# Fitting a helical minibinder to Utp24

The starting design is a 67-residue minibinder, two helices joined by a loop, and modelling finds no convincing way to seat it on its target. That target is the 30S processome protein Utp24 from a Candidatus Bathyarchaeota archaeon.

Target sequence: MPIKIILDSNFLLIPFQFGVNIFEAIEDLLDRNIEFIVLPQIIEEVKRIANGMGNDSRGAKLALKLIEERCKVLDLEGIKGLGVDESIVRAAVKLGAAVATNDKELRRKLRSKGIPTIFLRERSHLDIDGYIP

Starting binder: MSERERRRREIEEEERRLLRKMENFKEFLLDYVAKGFSPEELKELYEVIKQQIRKDLEEIERRRREQ

Every structure and binding outcome here is a prediction, with no experimental measurement behind it. Each mutant is built from the best design so far, the current lead, and compared with it. Residues belong to the binder unless identified as the target's.

## The first helix and its neighbours

The first mutant carries R17Y, replacing a first-helix arginine whose contacts are unknown in the unplaced starting design. If R17Y goes ahead, the starting design is predicted to be outperformed. The binder now has a defined position, with Tyr17 against target Arg123. An aromatic ring probably suits that arginine better than another positive charge does. This mutant becomes the current lead.

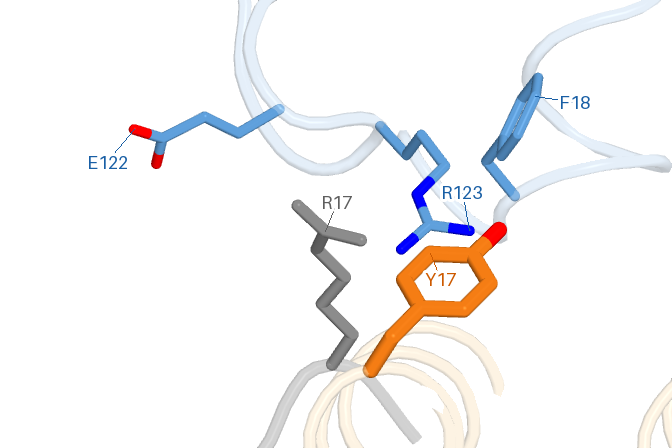
R17Y near target Phe18, Glu122 and Arg123, with the old side chain gray, the new one orange and target residues blue. Here and below, any dashes link polar atoms that lie close in one sampled model; some don't hold up in repeat predictions, and the text doesn't count them.

The binder is next changed by F28M/E47P. Phe28 rests on target Pro15, Phe16 and Asn21, while Glu47, in the second helix, touches target Arg58. What follows is weaker predicted binding. Met28 reaches only target Pro15, and although Pro47 keeps its partner and Phe37 meets target Lys65, other second-helix contacts disappear. Proline may disturb that helix, but either replacement could be responsible.

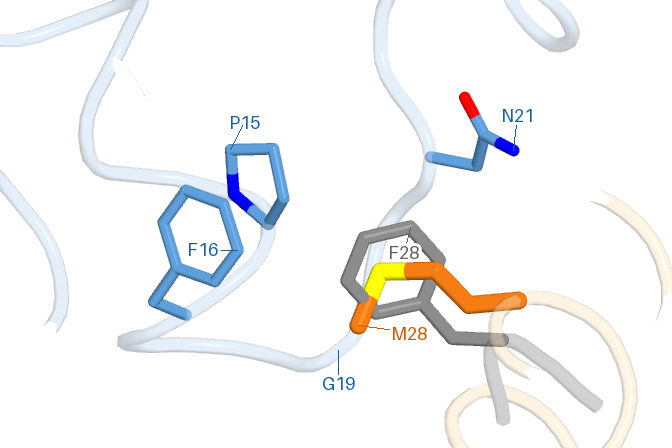
F28M beside target Pro15, Phe16, Gly19 and Asn21.

Y17Q/R20Y/D31K/Q51N replaces the tyrosine on target Arg123, an arginine hydrogen-bonded to target Ser124, an aspartate near target Glu24 and a glutamine bonded to the backbone of target Asn55. On this prediction, the set would make binding far weaker. The binder has no reliable placement. Lys31 might relieve a charge repulsion, but any benefit seems to be swamped, perhaps by the loss of Tyr17.

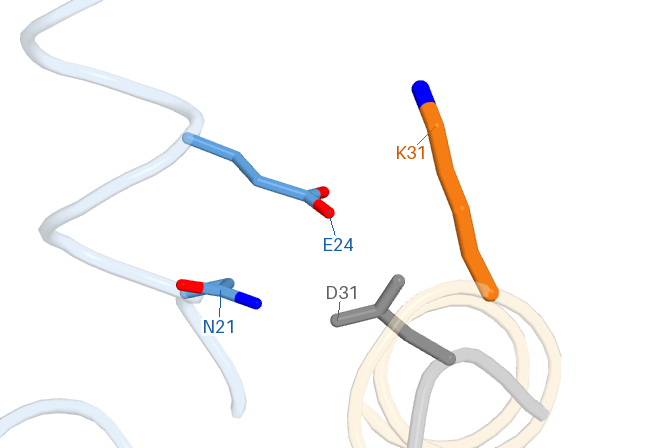
D31K, overlaid on the lead's pose, near target Asn21 and Glu24.

In R20N/E44R/Q52Y/K55E, the outgoing Arg20 bonds to target Ser124, Glu44 pairs with target Arg58, Gln52 touches target Gln17 and Lys55 grazes target Asn55. If these replacements go ahead, the current lead is expected to remain the better binder by far. No clear complex emerges. One plausible cause is Arg44, which puts like charges where a salt bridge stood.

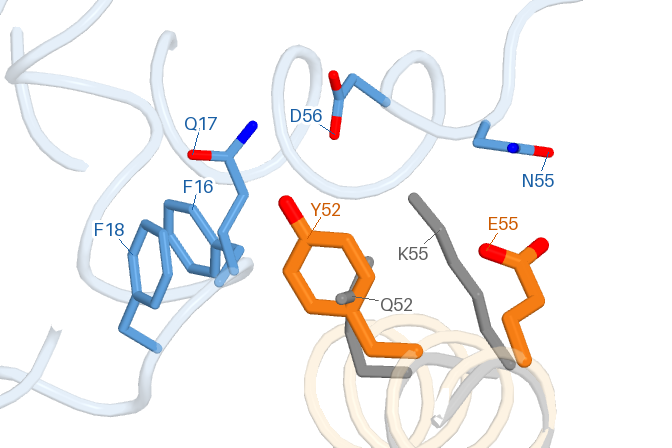
Q52Y and K55E, overlaid on the lead's pose, near target Gln17, Asn55 and Asp56.

R20N alone isolates the arginine that lies against target Ser124 and hydrogen-bonds to it. The computed result is no appreciable effect on binding. Asn20 makes no lasting contact with the target, so the bond appears dispensable, and the preceding loss probably involves the other replacements. The lead keeps Arg20.

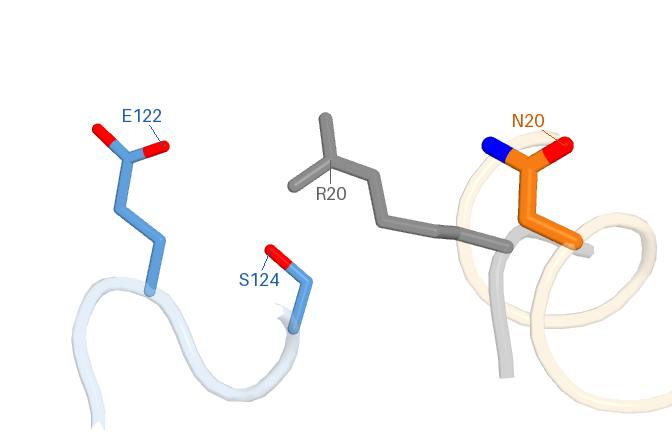
R20N beside target Glu122 and Ser124.

## The patch around target Phe16

F28W enlarges the ring that sits on target Pro15, Phe16 and Asn21. By this prediction, tryptophan would make binding weaker. The binder's position becomes uncertain, which suggests that the site cannot comfortably hold the bulkier double ring.

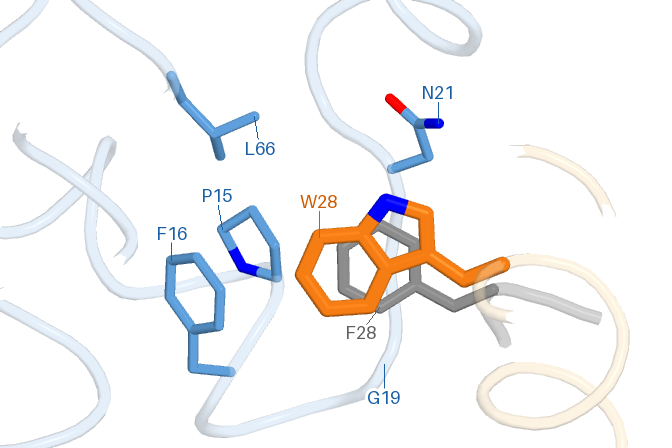
F28W among target Pro15, Phe16, Asn21 and Leu66.

K21Y/F28Q/K35I/F37P changes the same phenylalanine along with Lys21, which bonds to the backbone of target Gln17 and lies on target Phe18. Lys35 only brushes target Glu24, and the loop's Phe37 skims target Leu66 and Glu69. If this set goes ahead, the lead is predicted to stay well in front. The mutant finds no settled position. A polar glutamine on a largely hydrophobic patch could contribute, as could losing the lysine's hydrogen bond.

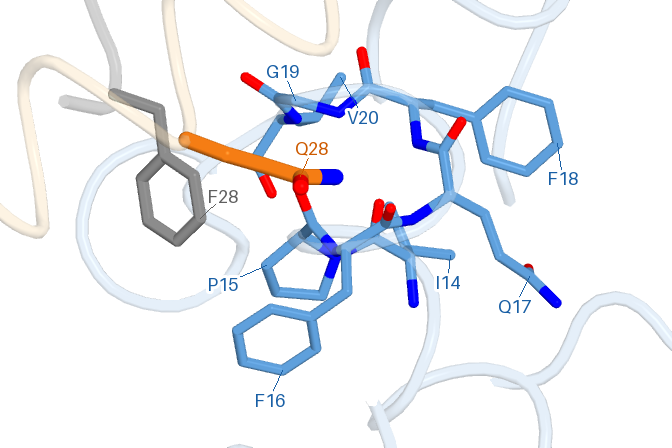
F28Q, overlaid on the lead's pose, along target residues Ile14 to Val20.

The binder is then changed by K21R alone, keeping a positive charge beside target Gln17 and Phe18. What follows in the model is impaired binding, with no dependable pose. Charge is apparently not enough: arginine's broad, flat tip may fit poorly where lysine's small amino group reaches the target backbone.

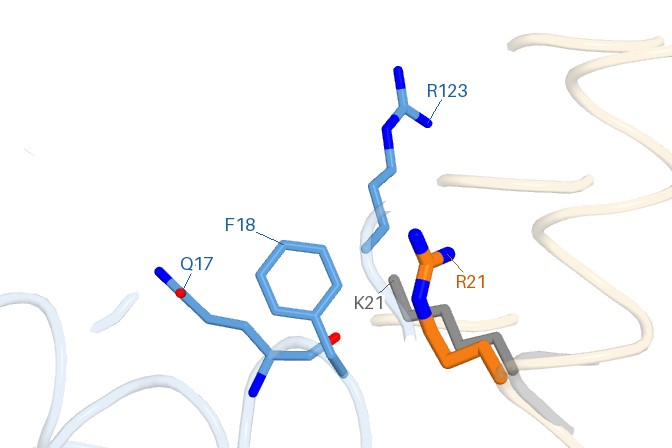
K21R near target Gln17, Phe18 and Arg123.

R20H/F25W/F28R/F37L revisits Arg20, Phe28 and Phe37 and also replaces Phe25, which nestles against target Phe16, Phe18 and Gly19. On this prediction, binding would be much weaker. The new contacts cannot be assigned. Extra bulk at position 25 and a charge at position 28 are both reasonable suspects on such a nonpolar surface.

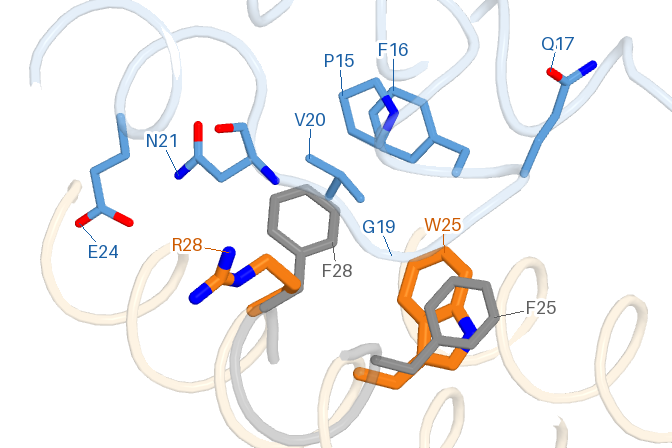
F25W and F28R near target Pro15, Phe16, Gly19 and Asn21.

L45Y replaces a second-helix leucine that touches target Phe16 and Leu62. If it goes ahead, the current lead is expected to be roughly matched. Tyr45 keeps the same partners, so there seems to be room for a ring. Hydrogen bonds appear from Asn24 to the backbone of target Ser124 and from Gln51 to target Asn55, without a clear net benefit. Leu45 stays.

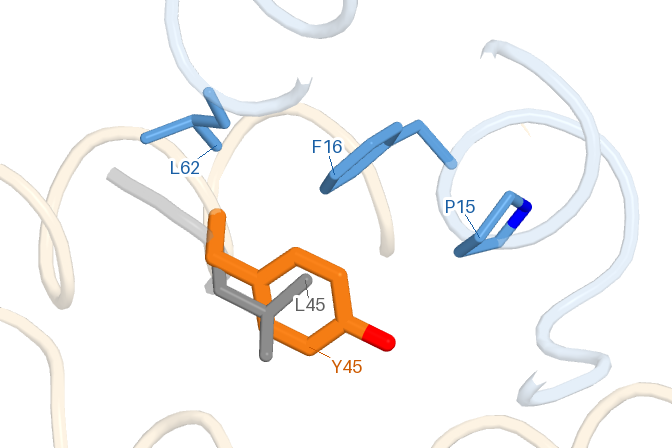
L45Y beside target Pro15, Phe16 and Leu62.

D31R/K35S/E47Q/V48Q changes Asp31 and Lys35 near target Glu24, Glu47 on target Arg58, and Val48 on target Phe16 and Arg58. The predicted consequence is a large loss of binding. With no trustworthy pose the cause is uncertain, but Gln48 puts a polar amide where valine offered a hydrophobic surface.

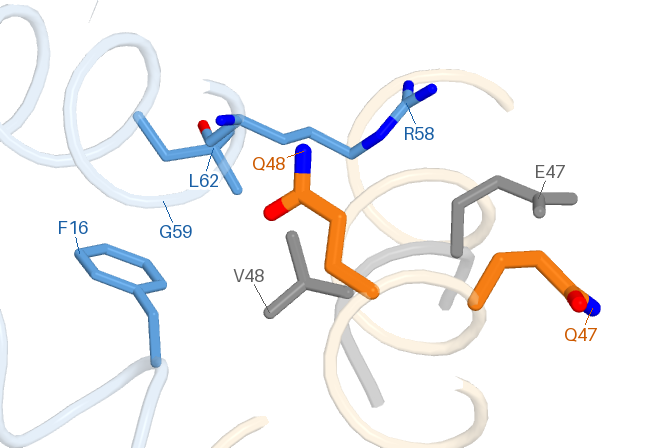
V48Q and E47Q, overlaid on the lead's pose, near target Phe16, Arg58 and Leu62.

E14F/F25R replaces a glutamate salt-bridged to target Arg123 and the ring lying on target Phe16, Phe18 and Gly19. As modelled, the pair would make binding weaker. The binder no longer sits in a definite place. Burying Arg25 against aromatic rings is probably costly, although the missing salt bridge cannot be ruled out from this mutant alone.

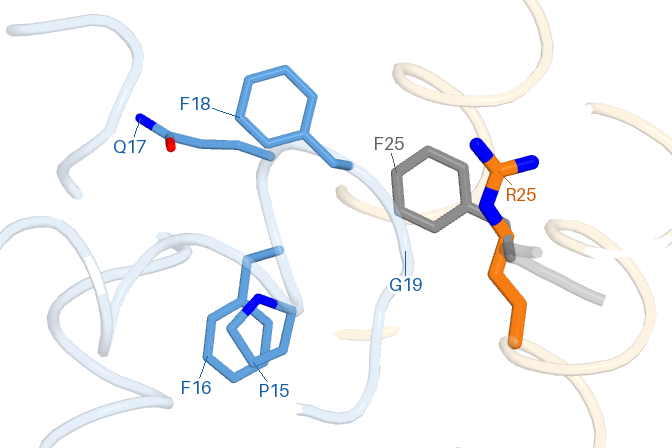
F25R along target residues Pro15 to Gly19.

Y17E/K21S/D31H/V48W alters Tyr17 on target Arg123, Lys21 on target Gln17 and Phe18, Asp31 near target Glu24, and Val48 on target Phe16 and Arg58. If all go ahead, the lead is predicted to be much the better binder. No credible arrangement is found. Serine is likely too short to stand in for lysine, and tryptophan may overfill position 48, but their effects cannot be separated.

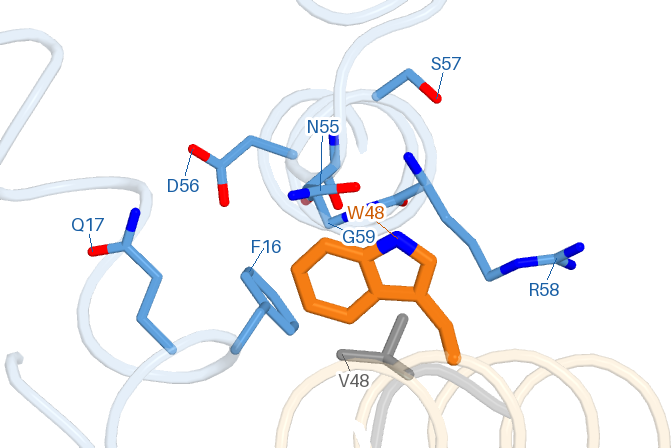
V48W, overlaid on the lead's pose, near target Phe16, Gln17, Arg58 and Gly59.

## Along the target helix bearing Lys65 and Leu66

Y32F/K35R changes the end of the first helix, where Tyr32 leans on target Leu66 and Lys35 scarcely reaches target Glu24. What follows is a large gain in predicted binding. Phe32 touches target Phe16 as well as Leu66, Arg35 lies against target Arg70 despite their like charges, and Phe37 meets target Lys65. Dropping the hydroxyl may let ring 32 settle further into the hydrophobic patch, though neither replacement is tested alone. Both pass into the new lead.

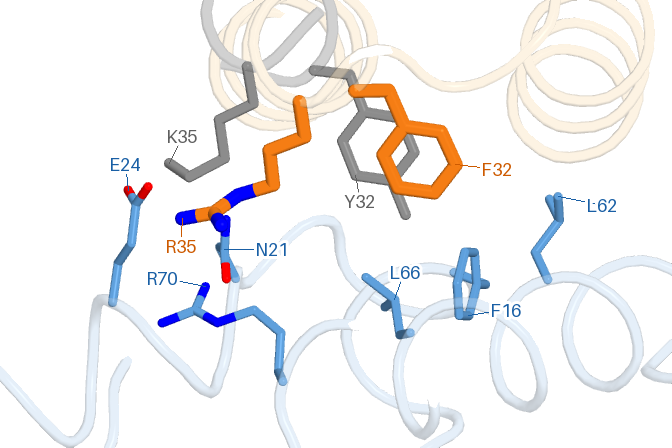
Y32F and K35R near target Phe16, Glu24, Leu66 and Arg70.

E41D shortens a second-helix acid that rests against target Lys65. On this prediction, it would make binding stronger. Asp41 keeps that contact and adds a salt bridge to the same lysine. Since the charge is unchanged, the likely explanation is geometry, with the shorter side chain holding its carboxylate in a better spot. Asp41 is carried forward.

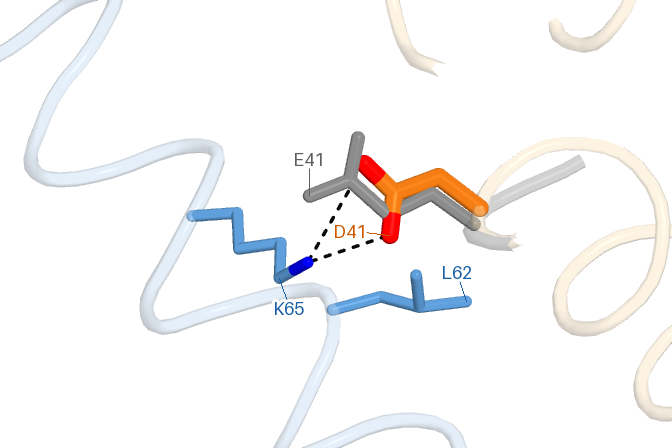
E41D beside target Leu62 and Lys65.

## The centre of the interface and its rims

In N24H/F28L/V48I/Q51I, the outgoing Asn24 touches target Gly19, and Phe28 covers target Pro15, Phe16, Asn21 and, in this lead, Leu66. Val48 meets target Phe16 and Arg58, while Gln51 now only grazes target Asn55. If these replacements go ahead, the current lead is predicted to be outperformed.

His24 spreads across target Gly19, Val20 and Ser124, and Ile48 adds target Leu62 to valine's contacts. Leu28 retains only target Pro15 and Asn21, Ile51 just brushes target Arg58, and Tyr17 loses a hydrogen bond to the backbone of target Arg123. Broader packing at positions 24 and 48 may outweigh the losses, but the credit belongs to the whole set, which enters the lead.

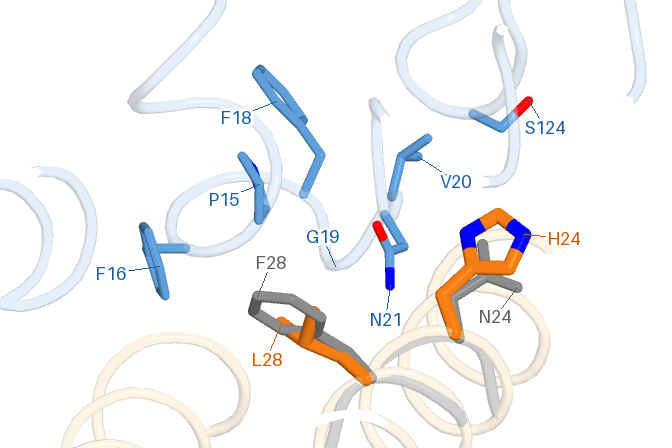
F28L and N24H near target Pro15, Gly19, Val20, Asn21 and Ser124.

The binder is next changed by K21Q/F25V/L28R/I51V. Lys21, Phe25 and Leu28 line the target stretch from Pro15 to Asn21, while Ile51 sits at the fringe of target Arg58. The computed result is severely impaired binding, with no well-defined complex. Losing the lysine, shrinking position 25 and charging position 28 probably combine to undermine the first helix's fit.

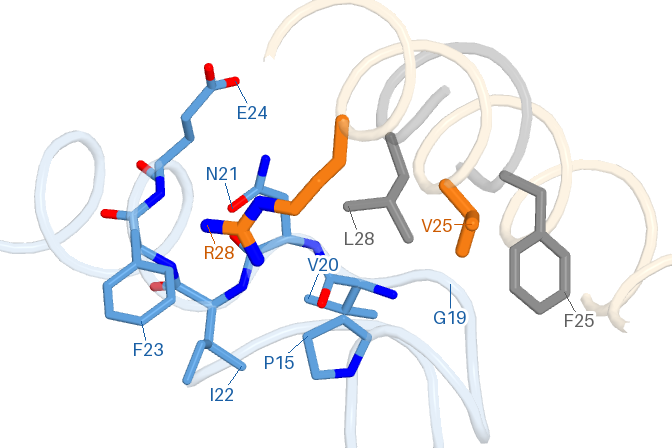
L28R and F25V, overlaid on the lead's pose, near target Pro15, Gly19, Asn21 and Glu24.

E14D shortens the glutamate that pairs with target Arg123. By this prediction, binding would be about the same. Asp14 has no persistent partner, while Tyr17 regains its hydrogen bond to the backbone of target Arg123. Either the salt bridge is worth little or the recovered bond makes up for it. The lead retains Glu14.

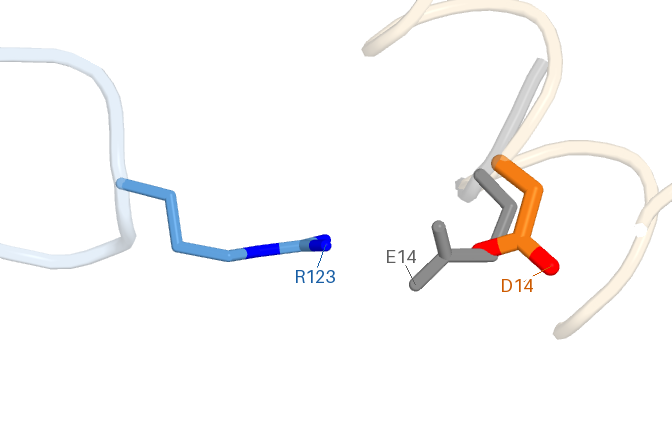
E14D beside target Arg123.

K21F/H24T/R35W/E44V replaces Lys21 on target Gln17 and Phe18, and His24 on target Gly19, Val20 and Ser124. It also replaces Arg35, now salt-bridged to target Glu69, and Glu44, paired with target Arg58. If the set goes ahead, the lead is expected to remain far the better binder. The mutant cannot be placed with any certainty. Hydrophobic side chains presumably fail to make up for the hydrogen bond and salt bridges they displace.

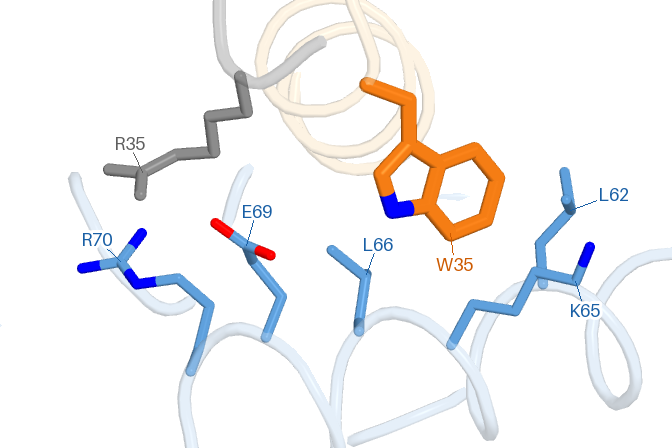
R35W, overlaid on the lead's pose, near target Leu66, Glu69 and Arg70.

## The interface as a whole

The best design combines R17Y/N24H/F28L/Y32F/K35R/E41D/V48I/Q51I. It is predicted to bind far better than the starting design, and its interface is modelled with confidence.

Final binder: MSERERRRREIEEEERYLLRKMEHFKELLLDFVARGFSPEDLKELYEIIKIQIRKDLEEIERRRREQ

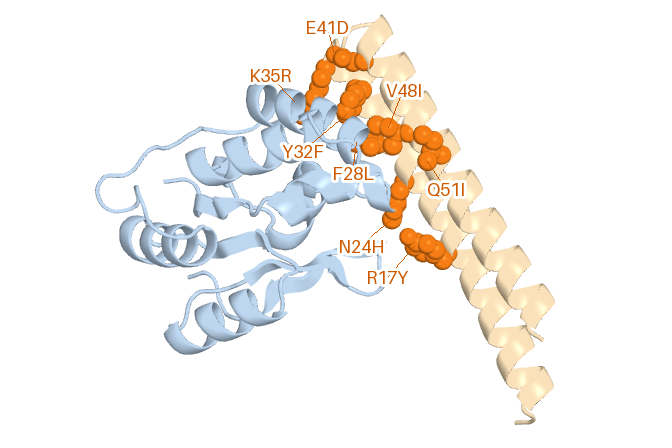
The final complex, with the target pale blue, the binder pale orange and side chains that differ from the start as orange spheres.

The predictions favor a hydrophobic centre in which Phe25, Leu28, Phe32, Leu45 and Ile48 cover target Pro15, Phe16, Phe18, Leu62 and Leu66. Size matters locally: position 28 accommodates leucine or phenylalanine but fares worse with tryptophan, while position 45 takes leucine or tyrosine about equally.

Around that centre, they favor tyrosine at 17 against target Arg123, lysine at 21 for the backbone of target Gln17 and, on less direct evidence, histidine at 24. Complementary charges line the target helix, with Arg35, Asp41 and Glu44 facing target Glu69, Lys65 and Arg58 respectively. Positions 14 and 20 appear more forgiving.

The clearest things to avoid are tryptophan at 28 and arginine at 21. The combined mutants also argue, less decisively, against polar or charged side chains at 25, 28 and 48, tryptophan at 25 or 48, proline within the second helix and removal of the acid at 44.